Designing a minibinder against ribonuclease VapC

Target, ribonuclease VapC from Gammaproteobacteria: MTGFMLDTDISSYIIRRRPAALAEKFQKHADSLCVSVMTAAELRFGAEKAGRPQLVELVEGFLERLAILDWTDGVCAHYARIRSALEQAGKPIGNMDLLIAAHAVSQRMTLVTNNLRHFAHVPGLKSEVWS

Starting binder, 90 residues: MSPRERRRVVRESRRELRRRTRRYGREIRRKGRLTRRERRLAKVVSMMLFLTGATIVEFSEDPDVSYEDFLESYDVFMNLAREAFEEIMR

The target site is mostly helical. It offers hydrophobic side chains such as F26, L58 and F62, along with the arginines R18, R52 and R65. The binder meets it mainly through its second helix, with help from the first and third. All structures and effects described here come from computer prediction, not from measurement. Each step alters the working design, the best one so far.

1. Q: On the binder's second helix, S46 hydrogen-bonds to target R65, F50 rests against target L58, G61, F62 and R65, and E58 forms salt bridges with target R17 and R18. What do S46E, F50M and E58L do together? A: Predicted binding is greatly reduced. E46 only grazes target R65, M50 keeps just target F62, and the leucine lies against target R16 and R17 without pairing charges. Any of these losses could be responsible.

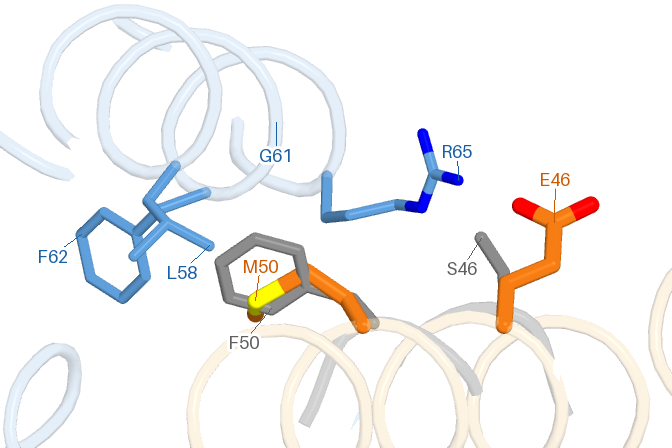
F50M and S46E near target L58, G61, F62 and R65, with old side chains gray, new ones orange and target residues blue. Throughout, dashed lines are the polar contacts of just the one model drawn; a bond that most other predictions lack is treated as absent in the text.

2. Q: Binder L51, on the second helix, touches target R18 and F26. How does L51K fare? A: Predicted affinity falls sharply. The binder shifts, and the lysine reaches target L22 and hydrogen-bonds to the backbone of target I10. A positive charge is probably ill suited to a spot beside an arginine and an aromatic ring.

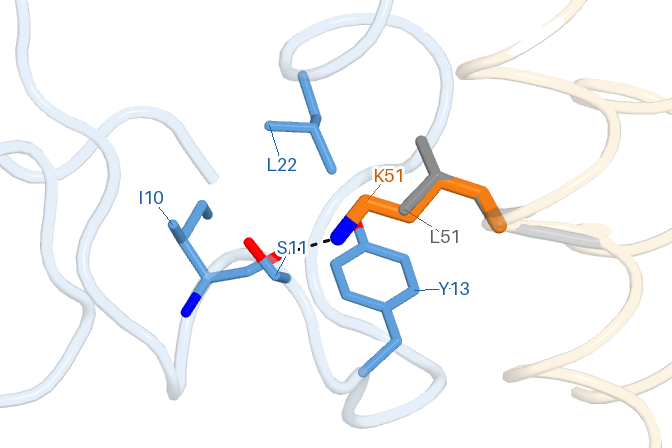
L51K with target I10, S11, Y13 and L22, the old binder overlaid on the new pose.

3. Q: Binder E58 pairs with target R17 and R18. What if E58R reverses its charge? A: The substitution is predicted to be damaging. The new arginine still touches target R18, but sits close to both positive side chains, so repulsion likely replaces attraction.

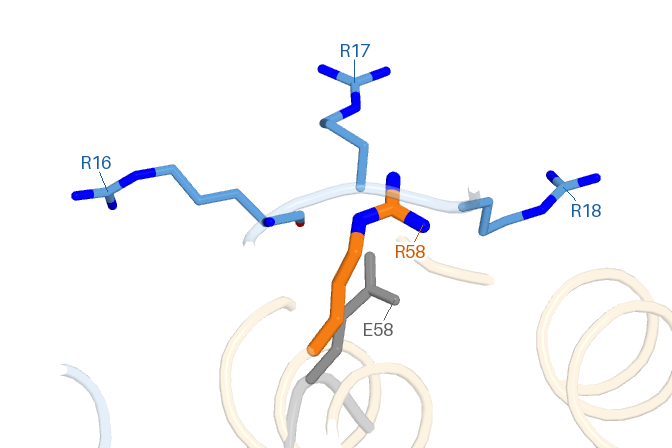
E58R beside target R16, R17 and R18.

4. Q: Binder M48, also on the second helix, contacts target A23 and F26. What follows from M48V? A: Predicted binding is reduced. Valine makes no consistent contact with the target, presumably because it is too short to span the gap that methionine crosses.

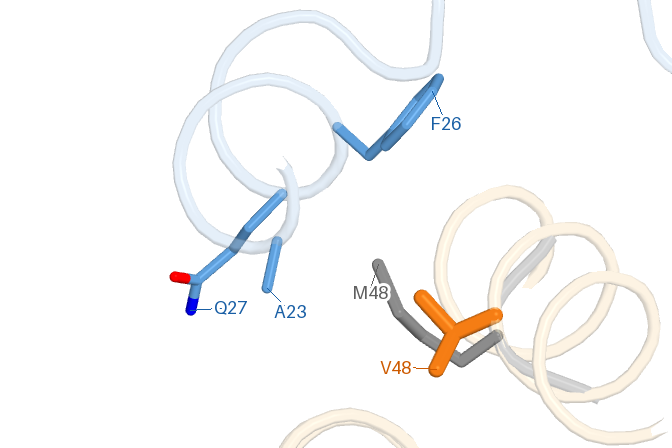
M48V with target A23, F26 and Q27.

5. Q: Late in the second helix, binder E61 forms a salt bridge with target R52 and a hydrogen bond with target Q54. What does E61K do? A: Predicted affinity falls. Lysine loses both interactions and merely brushes target Q54, suggesting that this arginine too is better met by an acid.

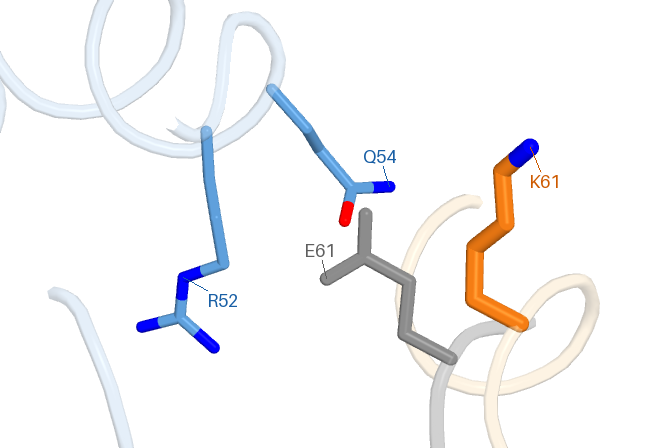
E61K near target R52 and Q54.

6. Q: Binder S46 bonds to target R65, L51 touches target R18 and F26, and E58 pairs with target R17 and R18. How do S46N, L51F and E58K fare? A: The combination is predicted to be damaging. N46 still hydrogen-bonds to target R65, and F51 keeps the leucine's partners while adding target I14. K58 brings a positive charge near target R17, which makes it the likeliest cause given step 3, though it is not tested alone.

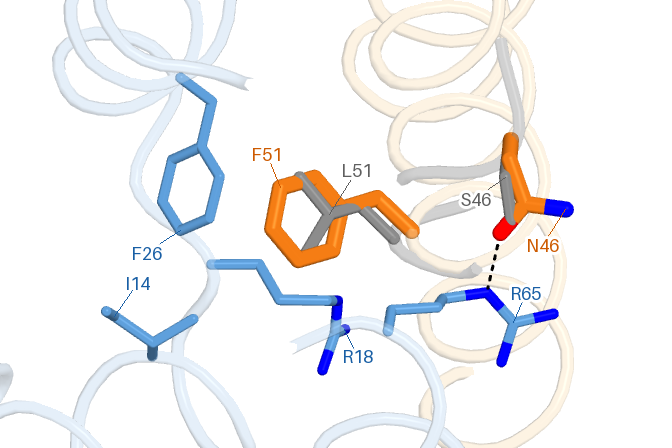
L51F and S46N among target I14, R18, F26 and R65.

7. Q: Early in the second helix, binder R40 hydrogen-bonds to the backbone of target Q27 and touches target D31, while binder S46 and E58 engage the target arginines as above. What comes of R40E, S46I and E58V? A: Predicted affinity falls steeply. The binder can no longer be placed reliably, so its new contacts are unknown. Replacing several polar anchors at once may be the reason.

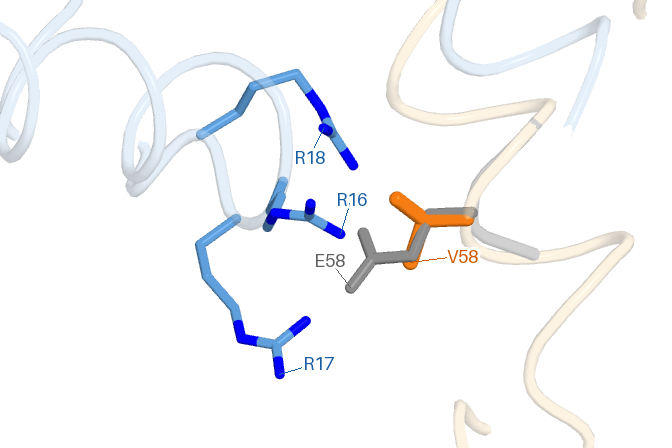
E58V near target R16, R17 and R18, the variant overlaid on the earlier design's pose.

8. Q: Binder F50 lies against target L58, G61, F62 and R65. What is the effect of F50I alone? A: Predicted binding is greatly reduced, and the binder's position becomes uncertain. A broad, flat ring probably covers the surface around target G61 in a way that isoleucine cannot. Methionine's loss of contacts in step 1 fits this reading.

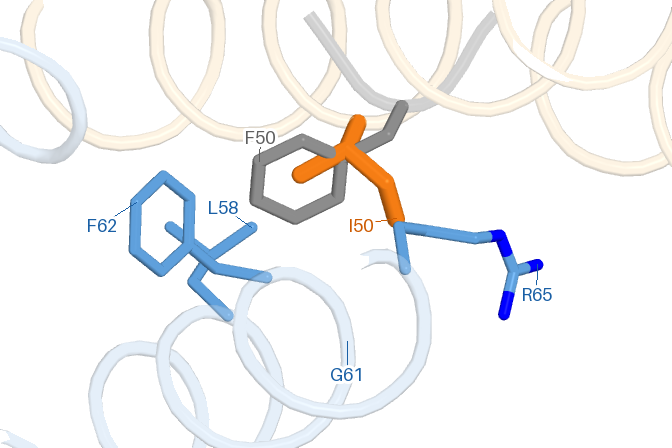
F50I with target L58, G61, F62 and R65.

9. Q: Binder S60, on the second helix, only skims target Q54. What happens with S60L? A: Predicted binding is essentially unchanged, and the starting sequence remains the working design. Leucine makes equally little contact, so this position seems peripheral. A few interactions elsewhere disappear without evident cost.

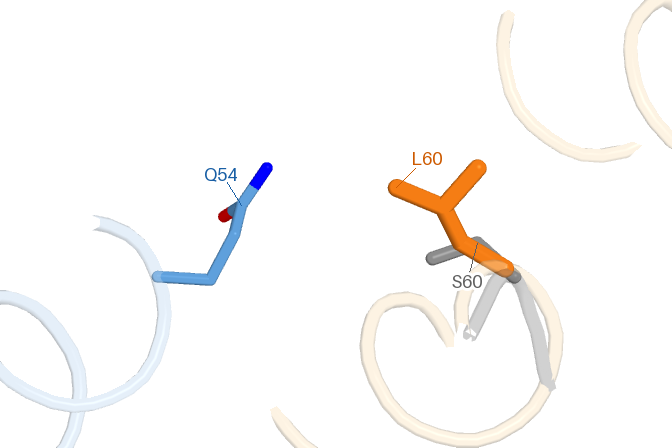
S60L beside target Q54.

10. Q: On the third helix, binder F77 contacts target R18 and A23. How does F77W fare? A: Predicted affinity rises, and W77 enters the working design. Tryptophan keeps both partners and adds target P19 and A20. Its larger ring system likely covers more of this loop.

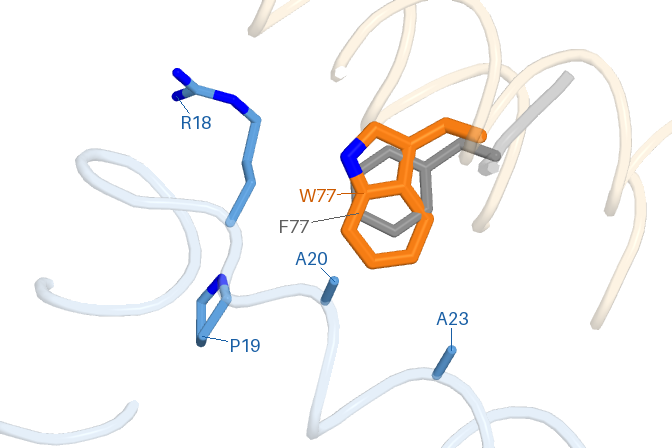
F77W against target R18, P19, A20 and A23.

11. Q: Along the second helix, binder A54 now touches target R18 and L58, V57 touches target Q54 and L58, and E58 pairs with target R18. What do A54W, V57K and E58G do? A: They are predicted to be very damaging. The pose shifts, with W54 meeting target S11, I14 and L58, K57 hydrogen-bonding to target Q54, and G58 making no lasting contact. Crowding, the lost salt bridge and glycine's tendency to loosen helices could each contribute.

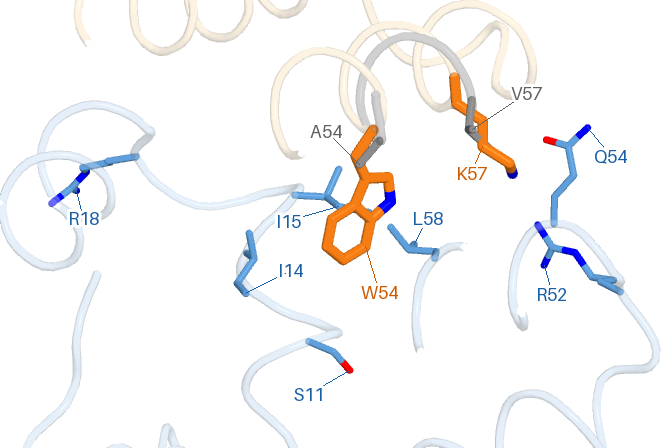
A54W and V57K among target S11, I14, R18, Q54 and L58.

12. Q: In the same helix, binder K43 rests on target A30 and D31, L51 on target R18 and F26, and A54 on target R18 and L58. What results from K43Y, L51V and A54L? A: Predicted binding is severely reduced. No dependable arrangement of the complex emerges, so contacts cannot show which substitution matters.

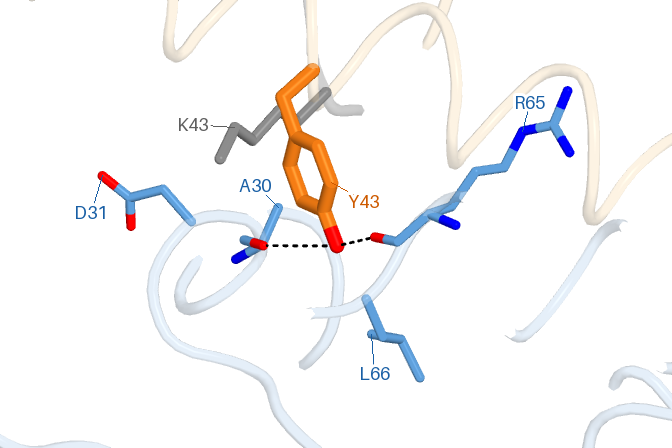
K43Y with target A30, D31, R65 and L66.

13. Q: Binder R14, on the first helix, hydrogen-bonds to target Q54. On the second, R40 engages target Q27 and D31, and V44 touches target Q27. How do R14Y, R40H and V44T fare? A: Predicted affinity falls. H40 hydrogen-bonds to both old partners and T44 keeps its contact, but Y14 hardly reaches target Q54, which binder E61 also releases. A looser hold on that glutamine may explain the result, although the substitutions are not separated.

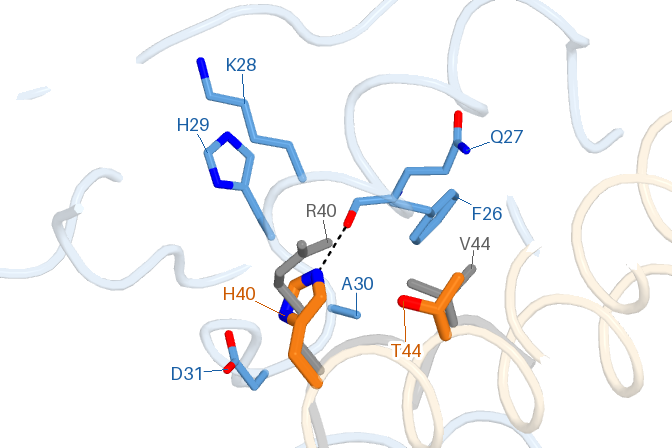
R40H and V44T near target F26, Q27, A30 and D31.

14. Q: Binder M47, on the second helix, leans on target F26. What does M47L do? A: Predicted binding is reduced. Leucine keeps target F26 and adds target R65, so its own contacts do not explain the drop. Binder R14 and R40 lose hydrogen bonds, perhaps because the branched side chain seats the helix differently.

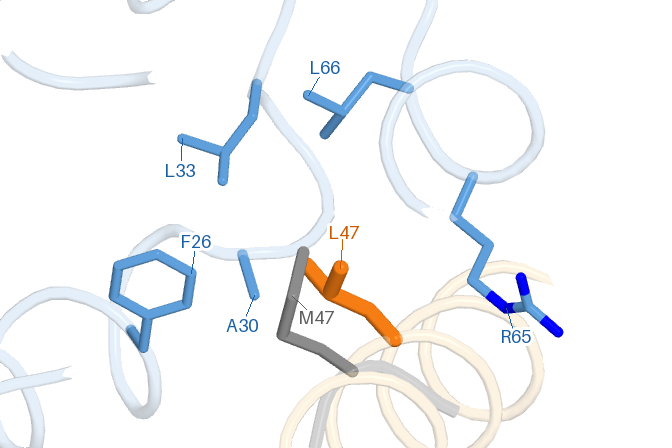
M47L with target F26, A30, L33, R65 and L66.

15. Q: Binder V44 touches target Q27, while binder G53 on the second helix and S73 on the third have no regular partners on the target. What comes of V44F, G53K and S73E? A: The set is predicted to be advantageous, and all three join the working design. F44 contacts target F26 as well as Q27. K53 lies against target L58 and forms a salt bridge with target E57, and E73 forms one with target R18. Added packing and matched charges plausibly outweigh a few contacts lost elsewhere, but no single substitution can take the credit.

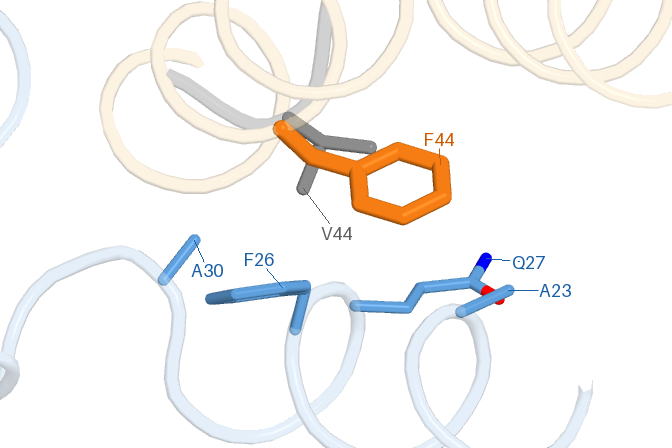
V44F beside target A23, F26, Q27 and A30.

16. Q: Binder A54 now touches only target L58. What is the effect of A54I? A: Predicted affinity falls, so alanine stays. Isoleucine adds contacts with target I15 and R18, but binder R14 and S60 lose hydrogen bonds to target Q54. Extra bulk may keep the helix from settling, which would also fit steps 11 and 12.

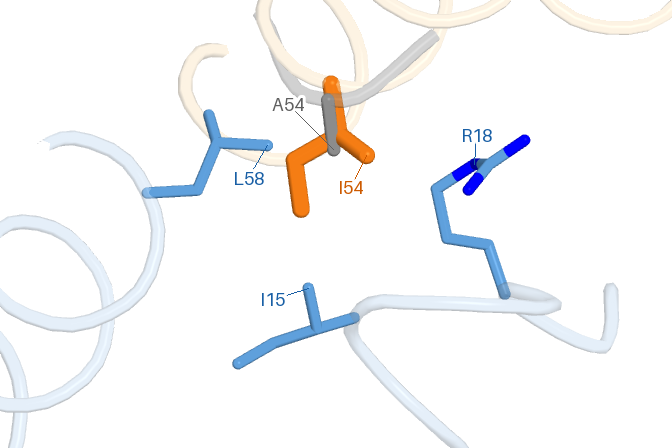
A54I among target I15, R18 and L58.

The best design overall comes from step 15 and carries V44F, G53K, S73E and F77W. Its predicted binding is greatly improved over the start, and its interface is modelled with confidence.

Final binder: MSPRERRRVVRESRRELRRRTRRYGREIRRKGRLTRRERRLAKFVSMMLFLTKATIVEFSEDPDVSYEDFLEEYDVWMNLAREAFEEIMR

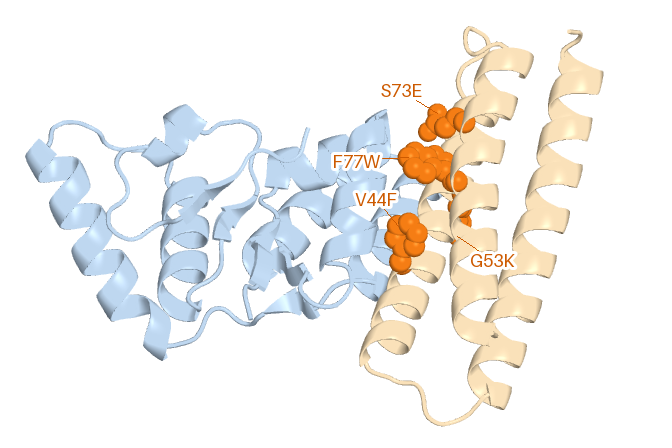
The final complex, with the target pale blue, the binder pale orange and the side chains that differ from the start as orange spheres.

The predictions favor a binder with a hydrophobic face on its second helix: aromatic F50 against target L58, G61 and F62, long methionines at 47 and 48 reaching target F26, nonpolar L51 and a small alanine at 54. Around this face they favor acidic E58 and E61 opposite target R18 and R52, and a tryptophan at 77 beside the loop that carries target R18. Binder F44, K53 and E73 are favored as a group. Binder S46 and R14 supply hydrogen bonds to target R65 and Q54, though neither is tested alone. The changes to avoid in the binder are positive charge at 51, 58 or 61, loss of the ring at 50, shorter branched side chains at 47 or 48, and added bulk at 54.